Q: What surface of the target does this nanobody cover?

A: A largely helical face of the Bacillus phosphocarrier protein HPr, where aromatic side chains lie among charged ones. Every structure and binding effect described here is computed, and none is measured.

Q: Here is the target: MRIEKNLIVTRKDGIYARPASEIVDGLKDYSCSVEFIFNDKKINAKSILQLMGLAVKRGAEIHVILDGEDADDALVFMQWFFK

And here is the starting nanobody, numbered sequentially rather than by an antibody scheme: EVQLVESGGGVVQPGRSLRLSCAASGFTSKLPLMHWVRQAPGKGLEWIGYILLPSYTEYNPSLKSLVTISRDDSTNTLYLQMNSLRAEDTAIYYCAKALPSDDFSPSSLNFGYWGKGTLVTVSS

Here is the predicted structure of the unmutated complex.
Amino acid sequence: MRIEKNLIVTRKDGIYARPASEIVDGLKDYSCSVEFIFNDKKINAKSILQLMGLAVKRGAEIHVILDGEDADDALVFMQWFFK
Amino acid sequence: EVQLVESGGGVVQPGRSLRLSCAASGFTSKLPLMHWVRQAPGKGLEWIGYILLPSYTEYNPSLKSLVTISRDDSTNTLYLQMNSLRAEDTAIYYCAKALPSDDFSPSSLNFGYWGKGTLVTVSS
């Protein structure tokens, strides 16, 4: 199952240390792959170093690609994380 | 097959505390984002809250001082701690998993999986 979705980064601090660690904690035990695309960079959303290196600020739009049998559950996590 | 089984309900006196459990099975990797909801006699569903991460919960503002949601991923179990129970807390309590949605309002949630519920009666 492959899902692609655009999400707005709604967290006050964007995707910096604490939000990045929370994303990794929320995603790490799903079997699907999760990638973020921003400014033509594609990164592994399960890697805290890659997430922080993306330098996404509040209000930015990211493209999320999820691929695997639990991709829908991982998408629900991401949607509610950025609700 | 996903199954959700609530337990821990019963008759309790006002002012007491109660902890409900939701045993989950049939998920591939881990327990996903889970909600607690309740339905009092003769009323519609009332959203209690959800847990996104152990350190990240959100509650119905009218209930947030009375409830705490937690989860144990080693046993795939979701918990609802309720304190200072009142007669109006009498309800069937359900754990539920929502489907993906662009609308996060409680009235718009589409729960794809539910337990059978556990009855809590708060009565002298």
């Amino acid at each position: 199952m492959r899902i692609e979705k655009n999400l707005i980064v709604t967290r006050k601090d964007g995707i910096y240390a604490r939000p990045a660690s929370e994303i990794v904690d929320g995603l790490k035990d799903y079997s699907c792959s999760v990638e973020f695309i921003f400014n033509d960079k594609k990164i592994n959303a399960k890697s805290i170093l890659q997430l922080m290196g993306l330098a996404v600020k509040r209000g930015a739009e990211i493209h999320v690609i999820l691929d695997g049998e639990d991709a829908d559950d991982a998408l629900v996590f991401m949607q509610w994380f950025f609700k | 097959e996903v199954q959700l089984v609530e337990s821990g309900g019963g008759v309790v006196q006002p002012g007491r505390s109660l902890r409900l459990s939701c045993a989950a099975s049939g998920f591939t990797s881990k327990l996903p984002l889970m909600h607690w909801v309740r339905q009092a006699p003769g009323k519609g569903l009332e959203w209690i809250g959800y847990i996104l991460l152990p350190s990240y919960t959100e509650y119905n503002p009218s209930l947030k001082s009375l409830v705490t949601i937690s989860r144990d991923d080693s046993t795939n179990t979701l918990y609802l701690q309720m304190n200072s129970l009142r007669a109006e807390d009498t309800a069937i309590y359900y754990c539920a998993k929502a489907l993906p949605s662009d609308d996060f309002s409680p009235s718009s949630l589409n729960f794809g999986y539910w337990g059978k519920g556990t009855l809590v009666t708060v009565s002298s």

Each candidate mutates the parent sequence, the best binder so far. With L52I and E58R, what outcome would you anticipate?

A: A predicted decline. In the parent's CDR2, L52 rests against target F77, W80 and F81, while E58 forms a salt bridge with target K83. The candidate cannot be placed reliably. Altered branching and a reversed charge could each be responsible.

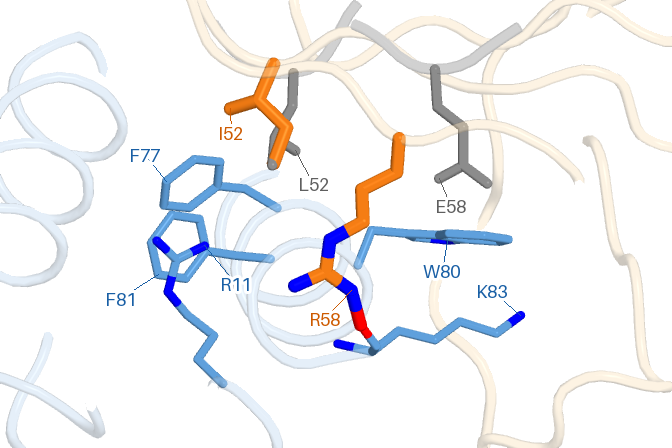
L52I and E58R near target F77, W80, F81 and K83, with old side chains gray, new ones orange and target residues blue. The close-ups each come from a single predicted structure, whose polar contacts are dashed; a bond that most other predictions lack is treated as absent in the text.

Q: Would T28L bind better or worse than the parent sequence?

A: Neither; it is predicted to be about the same. In CDR1, threonine touches target E69, and leucine reaches D70 too, with no evident benefit. The parent stays.

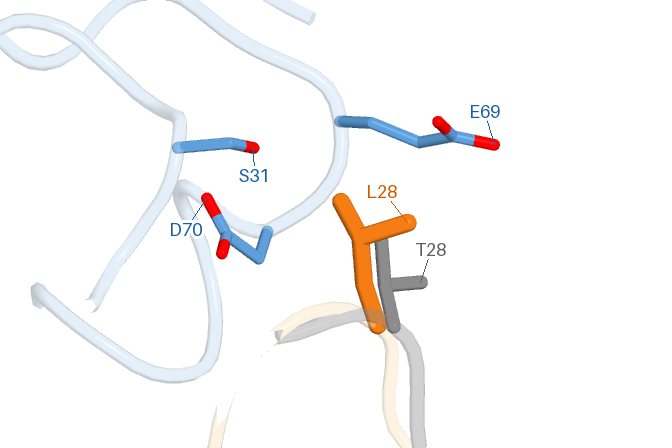
T28L beside target E69 and D70.

Q: Is binding impaired by K30W with Y56W?

A: No, predicted binding is preserved, though without a gain to keep. Binder K30 hydrogen-bonds to the target's G26 backbone and touches its D29 and Y30; tryptophan retains only D29. In CDR2, W56 sits more firmly against target R11 and F81 than tyrosine does, so the changes may offset each other.

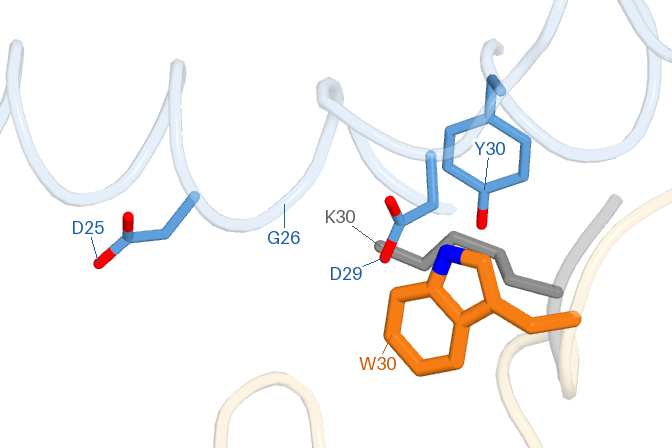
K30W beside target G26, D29 and Y30.

Q: Tell me if S101N with F104P compromises binding.

A: It doesn't; it strengthens predicted binding, and both mutations enter the parent sequence. These CDR3 positions keep their target partners: a backbone hydrogen bond from 101 to Q79, and contacts from 104 to Q79, W80 and K83. Binder P100 also gains target D72 and L75, and binder K30 bonds to the target's D25 backbone. Proline may stiffen the loop helpfully, but neither mutation can be credited alone.

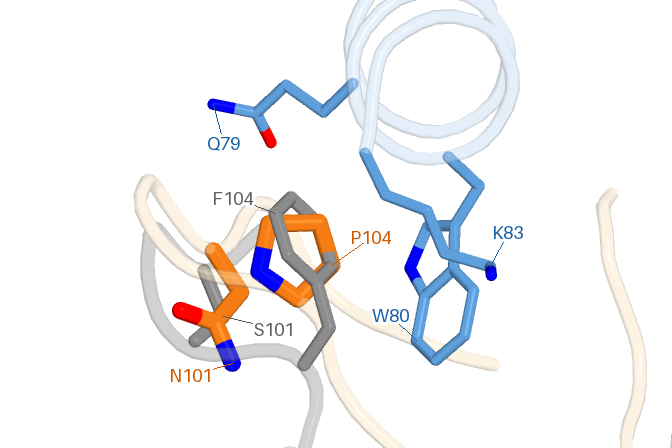
F104P and S101N beside target Q79, W80 and K83.

Q: How do S55R and P104N affect recognition of the target?

A: Predicted recognition suffers greatly. Binder S55 only grazes target E22, whereas P104 lies against target Q79, W80 and K83. No dependable bound arrangement emerges. A polar, more flexible residue at 104 may suit that patch poorly, though the bulky arginine could contribute.

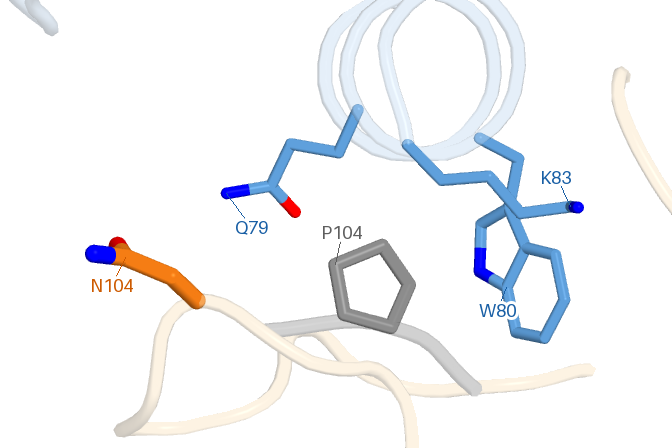
P104N laid onto the parent's pose, beside target Q79, W80 and K83.

Q: How would P32K and K97H change the interaction?

A: They are expected to weaken it greatly. Both binder positions meet target D73 in the parent. Lysine at 32 loses that contact, and histidine at 97 replaces a salt bridge with a hydrogen bond. Binder K30 also loses its bonds to the target backbone.

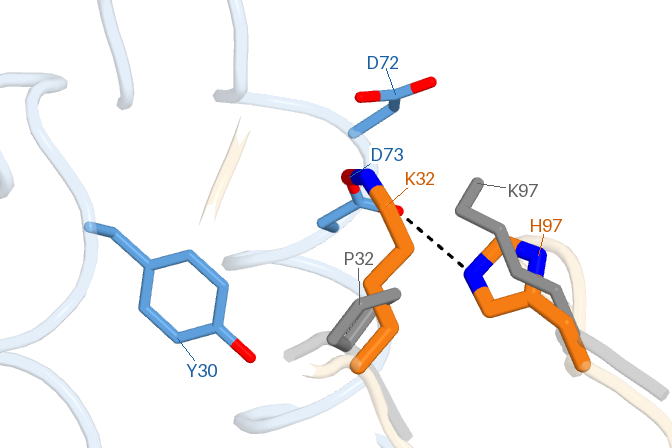
P32K and K97H near target Y30, D72 and D73.

Q: What would you anticipate from L109V?

A: A decline in predicted binding. This CDR3 residue touches target W80 either way, but the shorter valine may cover the ring less well. Binder K30 also loses its bond to the target's D25 backbone.

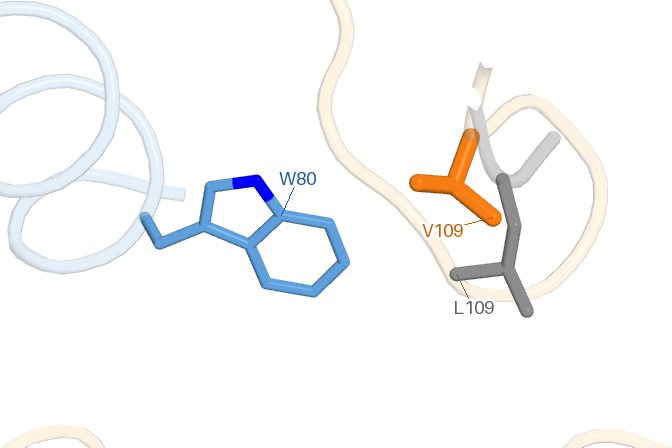
L109V beside target W80.

Q: Would L33A bind better or worse than the parent?

A: Better, by prediction, so it is carried forward. In CDR1, leucine touches target V76 and W80, and alanine only W80. Nearby, binder S29 switches its hydrogen bond from target D70 to D73, and binder K30 trades a bond to target G26 for one to Y30. A smaller side chain may let the loop settle more comfortably.

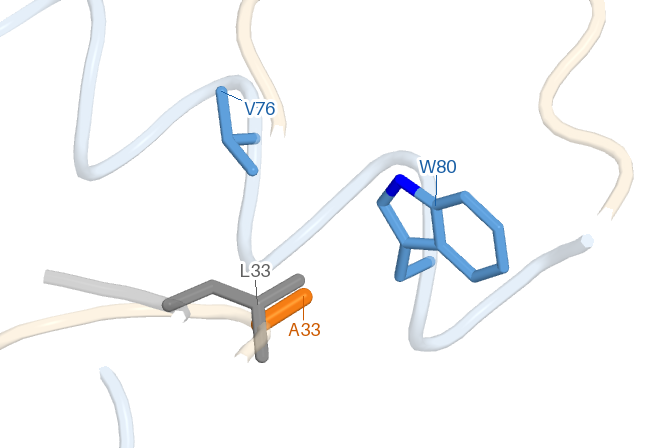
L33A beside target V76 and W80.

Q: Do Y56F and A98V impair binding?

A: Yes, modelled binding is impaired. Phenylalanine keeps target F81 and adds E22, and position 98 still meets target W80. However, binder P106 and F111 lose W80 as L109 regains it, which suggests that valine's extra bulk rearranges CDR3 around the ring.

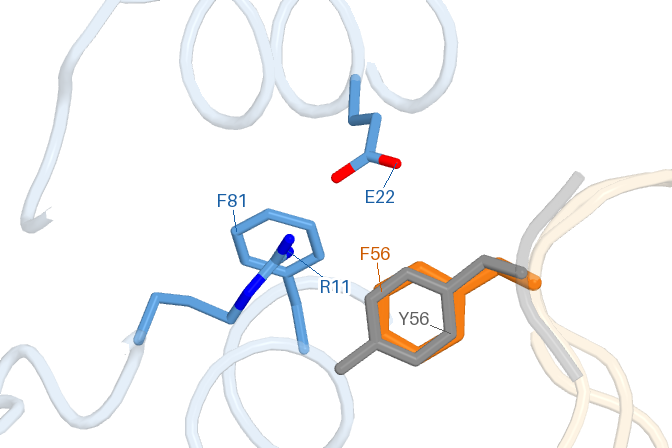
Y56F among target R11, E22 and F81.

Q: Tell me whether Y56D with N101S compromises binding.

A: Yes, severely, according to the prediction. Binder position 56 exchanges its contact with target F81 for a salt bridge to R11, but brings a negative charge near the target's E22. Serine at 101 keeps the backbone bond to target Q79, while binder D102 loses its own bond there. Either mutation could be costly.

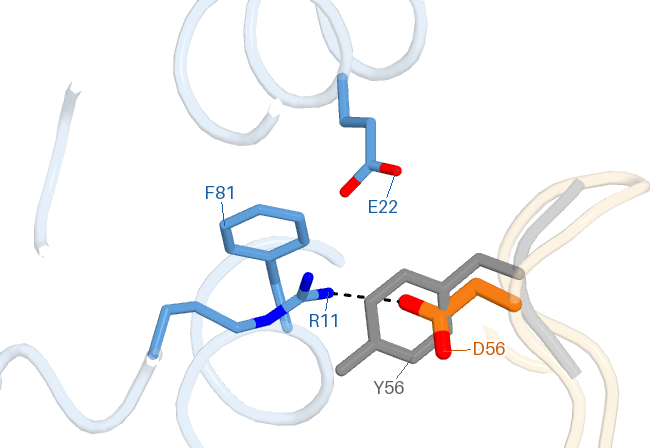
Y56D among target R11, E22 and F81.

Q: What does K97H alone do to recognition?

A: Computed recognition suffers greatly. In the parent, this CDR3 lysine pairs with target D73; with histidine, the complex has no trustworthy placement. Histidine is shorter and mostly uncharged, so the salt bridge appears important. Its loss could also account for the result with P32K.

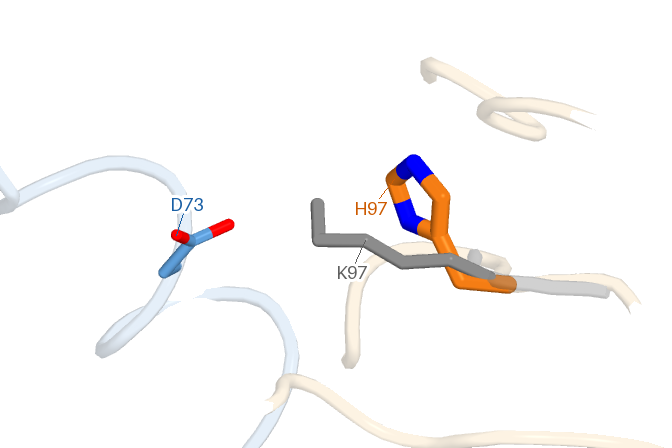
K97H laid onto the parent's pose, beside target D73.

Q: How would P100I and P106L change the interaction?

A: They would weaken it, the prediction says. Binder position 100 keeps target D72 and L75 but loses V76. Leucine at 106 extends beyond target W80 to Q79 and K83, yet binder E58 loses its salt bridge and D102 its hydrogen bond. The larger side chains may displace useful polar contacts.

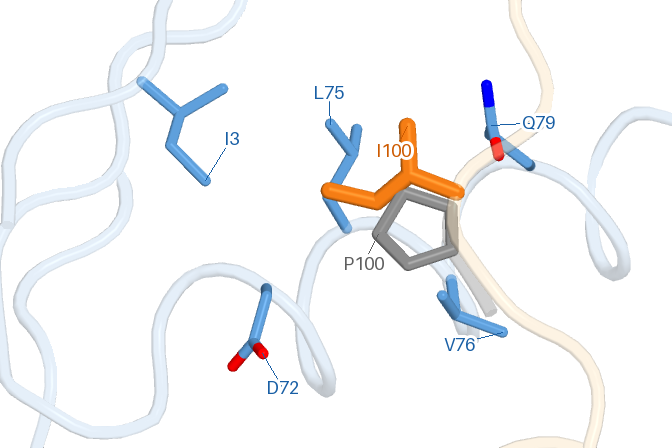
P100I near target D72, L75 and V76.

Q: What outcome would you expect from P32R with E58D?

A: A steep predicted decline. Binder P32 nestles against target D73, V76 and F77. Arginine keeps only F77 of these, reaching over to the target's D25 and G26 backbone and forming a salt bridge with D29. Aspartate at 58 still pairs with target K83. The new bonds may not repay the loss of proline's compact fit, though the shorter acid could matter too.

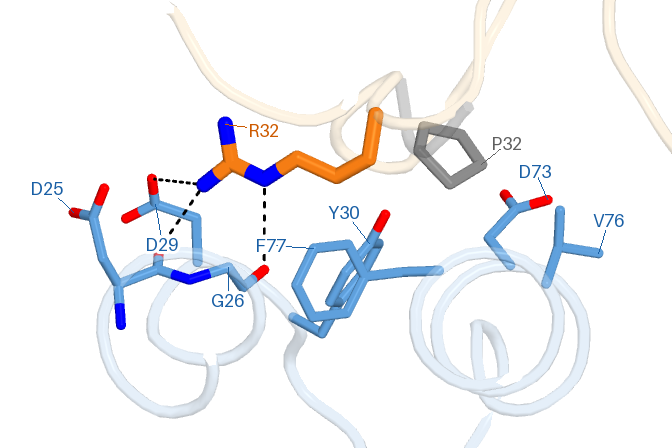
P32R among target D25, G26, D29, D73, V76 and F77.

Q: Would a candidate with S55D and P100Y bind better or worse?

A: Worse than the parent, as modelled. Binder position 55 has no lasting contact either way. Tyrosine at 100 leaves target D72 and V76 for K5 and Q79, where binder D102 loses contacts, so the ring may be competing with its neighbour.

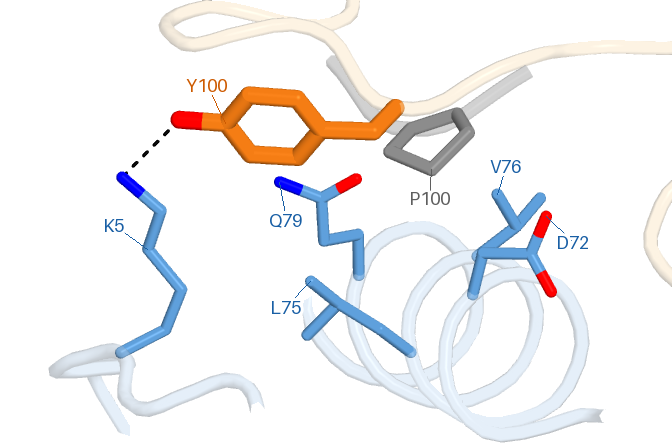
P100Y near target K5, D72, L75, V76 and Q79.

Q: Is binding impaired by L99G with S107Y?

A: No, it is predicted to hold about level, and the parent stays. Binder position 99 only brushes target V76, and 107 makes no persistent contact, before or after. That may explain their tolerance, although binder P100 loses some contacts.

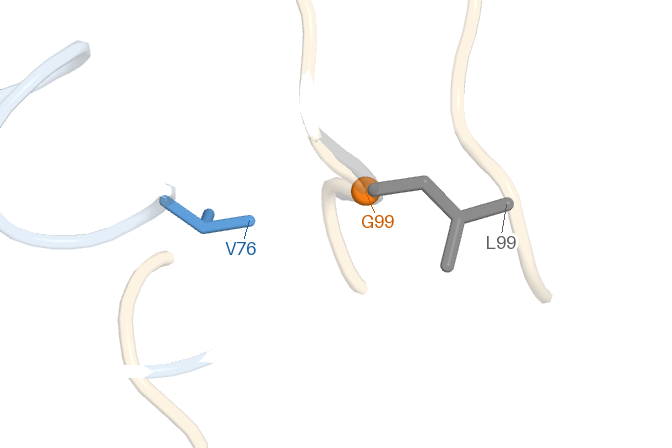
L99G beside target V76.

Q: Tell me if T28V and Y50F compromise binding.

A: They don't; predicted binding strengthens, and both join the parent sequence. Valine touches target E69 and D70, where threonine in this parent has no stable contact. In CDR2, phenylalanine keeps tyrosine's contacts with target W80 and K83. Shedding the hydroxyl may suit that spot, particularly as T28L makes contacts like valine's without benefit, but neither mutation is tested alone.

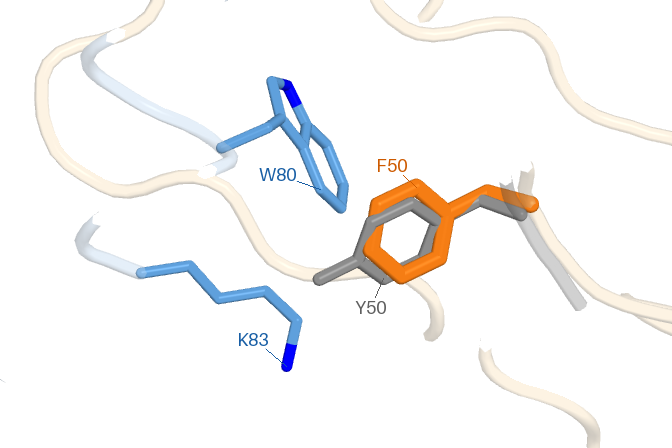
Y50F beside target W80 and K83.

Q: How does L52S affect recognition?

A: Predicted recognition falls sharply, and the candidate has no convincing bound position. Small, polar serine presumably cannot replace leucine against the target's aromatic cluster of F77, W80 and F81. The earlier candidate containing L52I hints that shape matters as well.

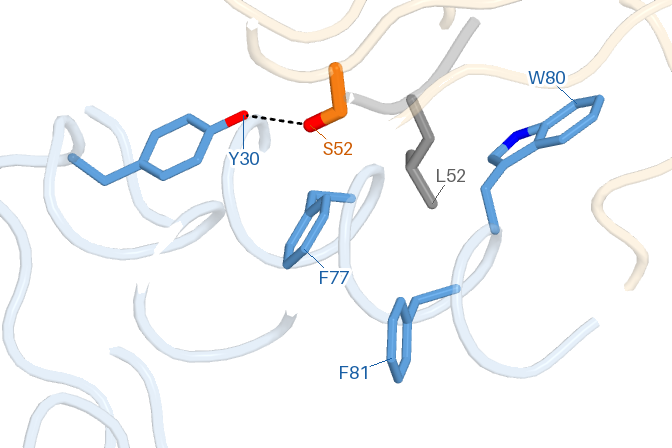
L52S near target F77, W80 and F81.

Q: How would P106Y change the interaction?

A: It is expected to weaken it. Tyrosine keeps proline's contact with target W80 and adds a hydrogen bond to target K83, so the contacts do not explain the decline. Proline may help shape CDR3.

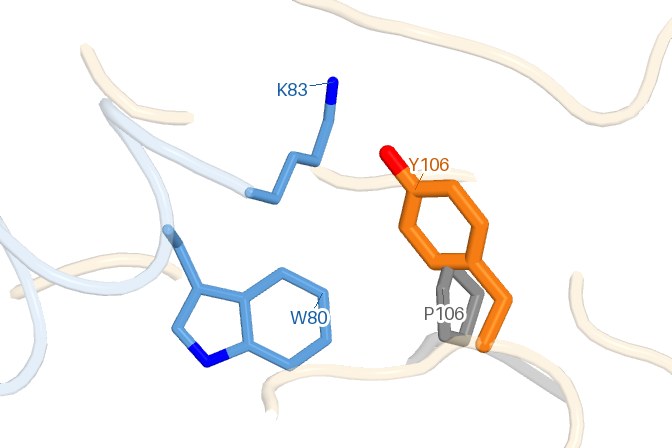
P106Y beside target W80 and K83.

Q: What would you anticipate from N101I?

A: A large drop in predicted binding. The backbone bond to target Q79 survives, but binder D102 loses its hydrogen bond to that residue. This hardly explains so large an effect; asparagine may support a loop shape that branched isoleucine disfavors.

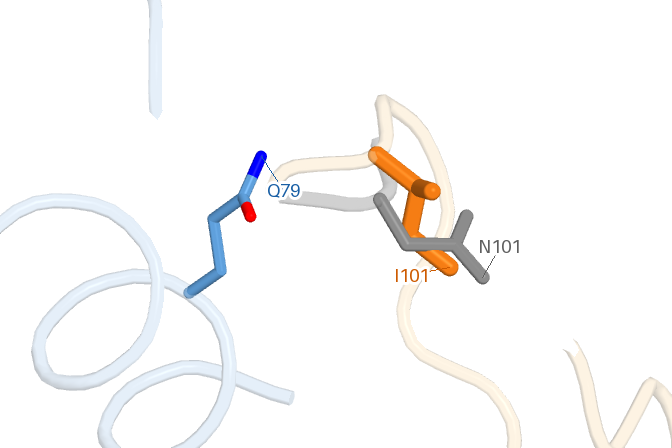
N101I beside target Q79.

Q: Which design ranks best overall?

A: The one carrying T28V, L33A, Y50F, S101N and F104P. It is predicted to bind far better than the start, with a confidently modelled interface.

Its sequence is: EVQLVESGGGVVQPGRSLRLSCAASGFVSKLPAMHWVRQAPGKGLEWIGFILLPSYTEYNPSLKSLVTISRDDSTNTLYLQMNSLRAEDTAIYYCAKALPNDDPSPSSLNFGYWGKGTLVTVSS

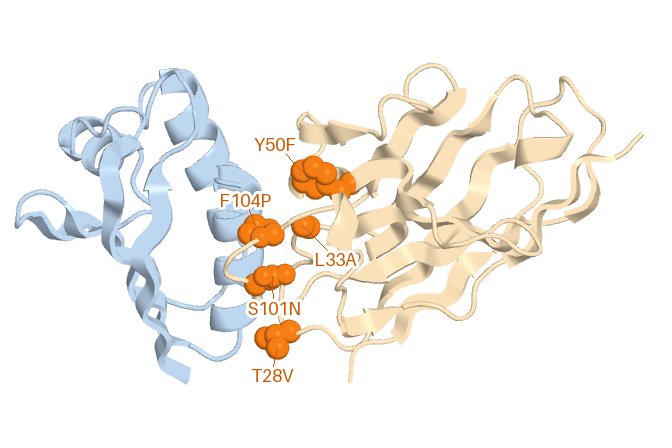
The whole final complex, with the target pale blue, the binder pale orange and side chains that differ from the start as orange spheres.

Q: What does this target want from a binder?

A: The predictions favor a close, mostly nonpolar fit around target W80. Binder L52 spans the aromatic cluster, F50 adds a ring, and compact residues fill in: alanines at 33 and 98, prolines at 104 and 106. Around that core, they favor binder K97 against target D73 and asparagine at binder position 101. The best design also keeps binder P32 and P100 against target V76, and salt bridges from binder E58 and D102 to target K83 and K5, respectively.

They disfavor a small polar residue at binder position 52, histidine at 97, isoleucine at 101 and shortening L109. Candidates replacing the interface prolines all rank lower, though most carry a second mutation. Extra contacts alone are a poor guide, since several candidates gain hydrogen bonds or salt bridges and still lose predicted affinity.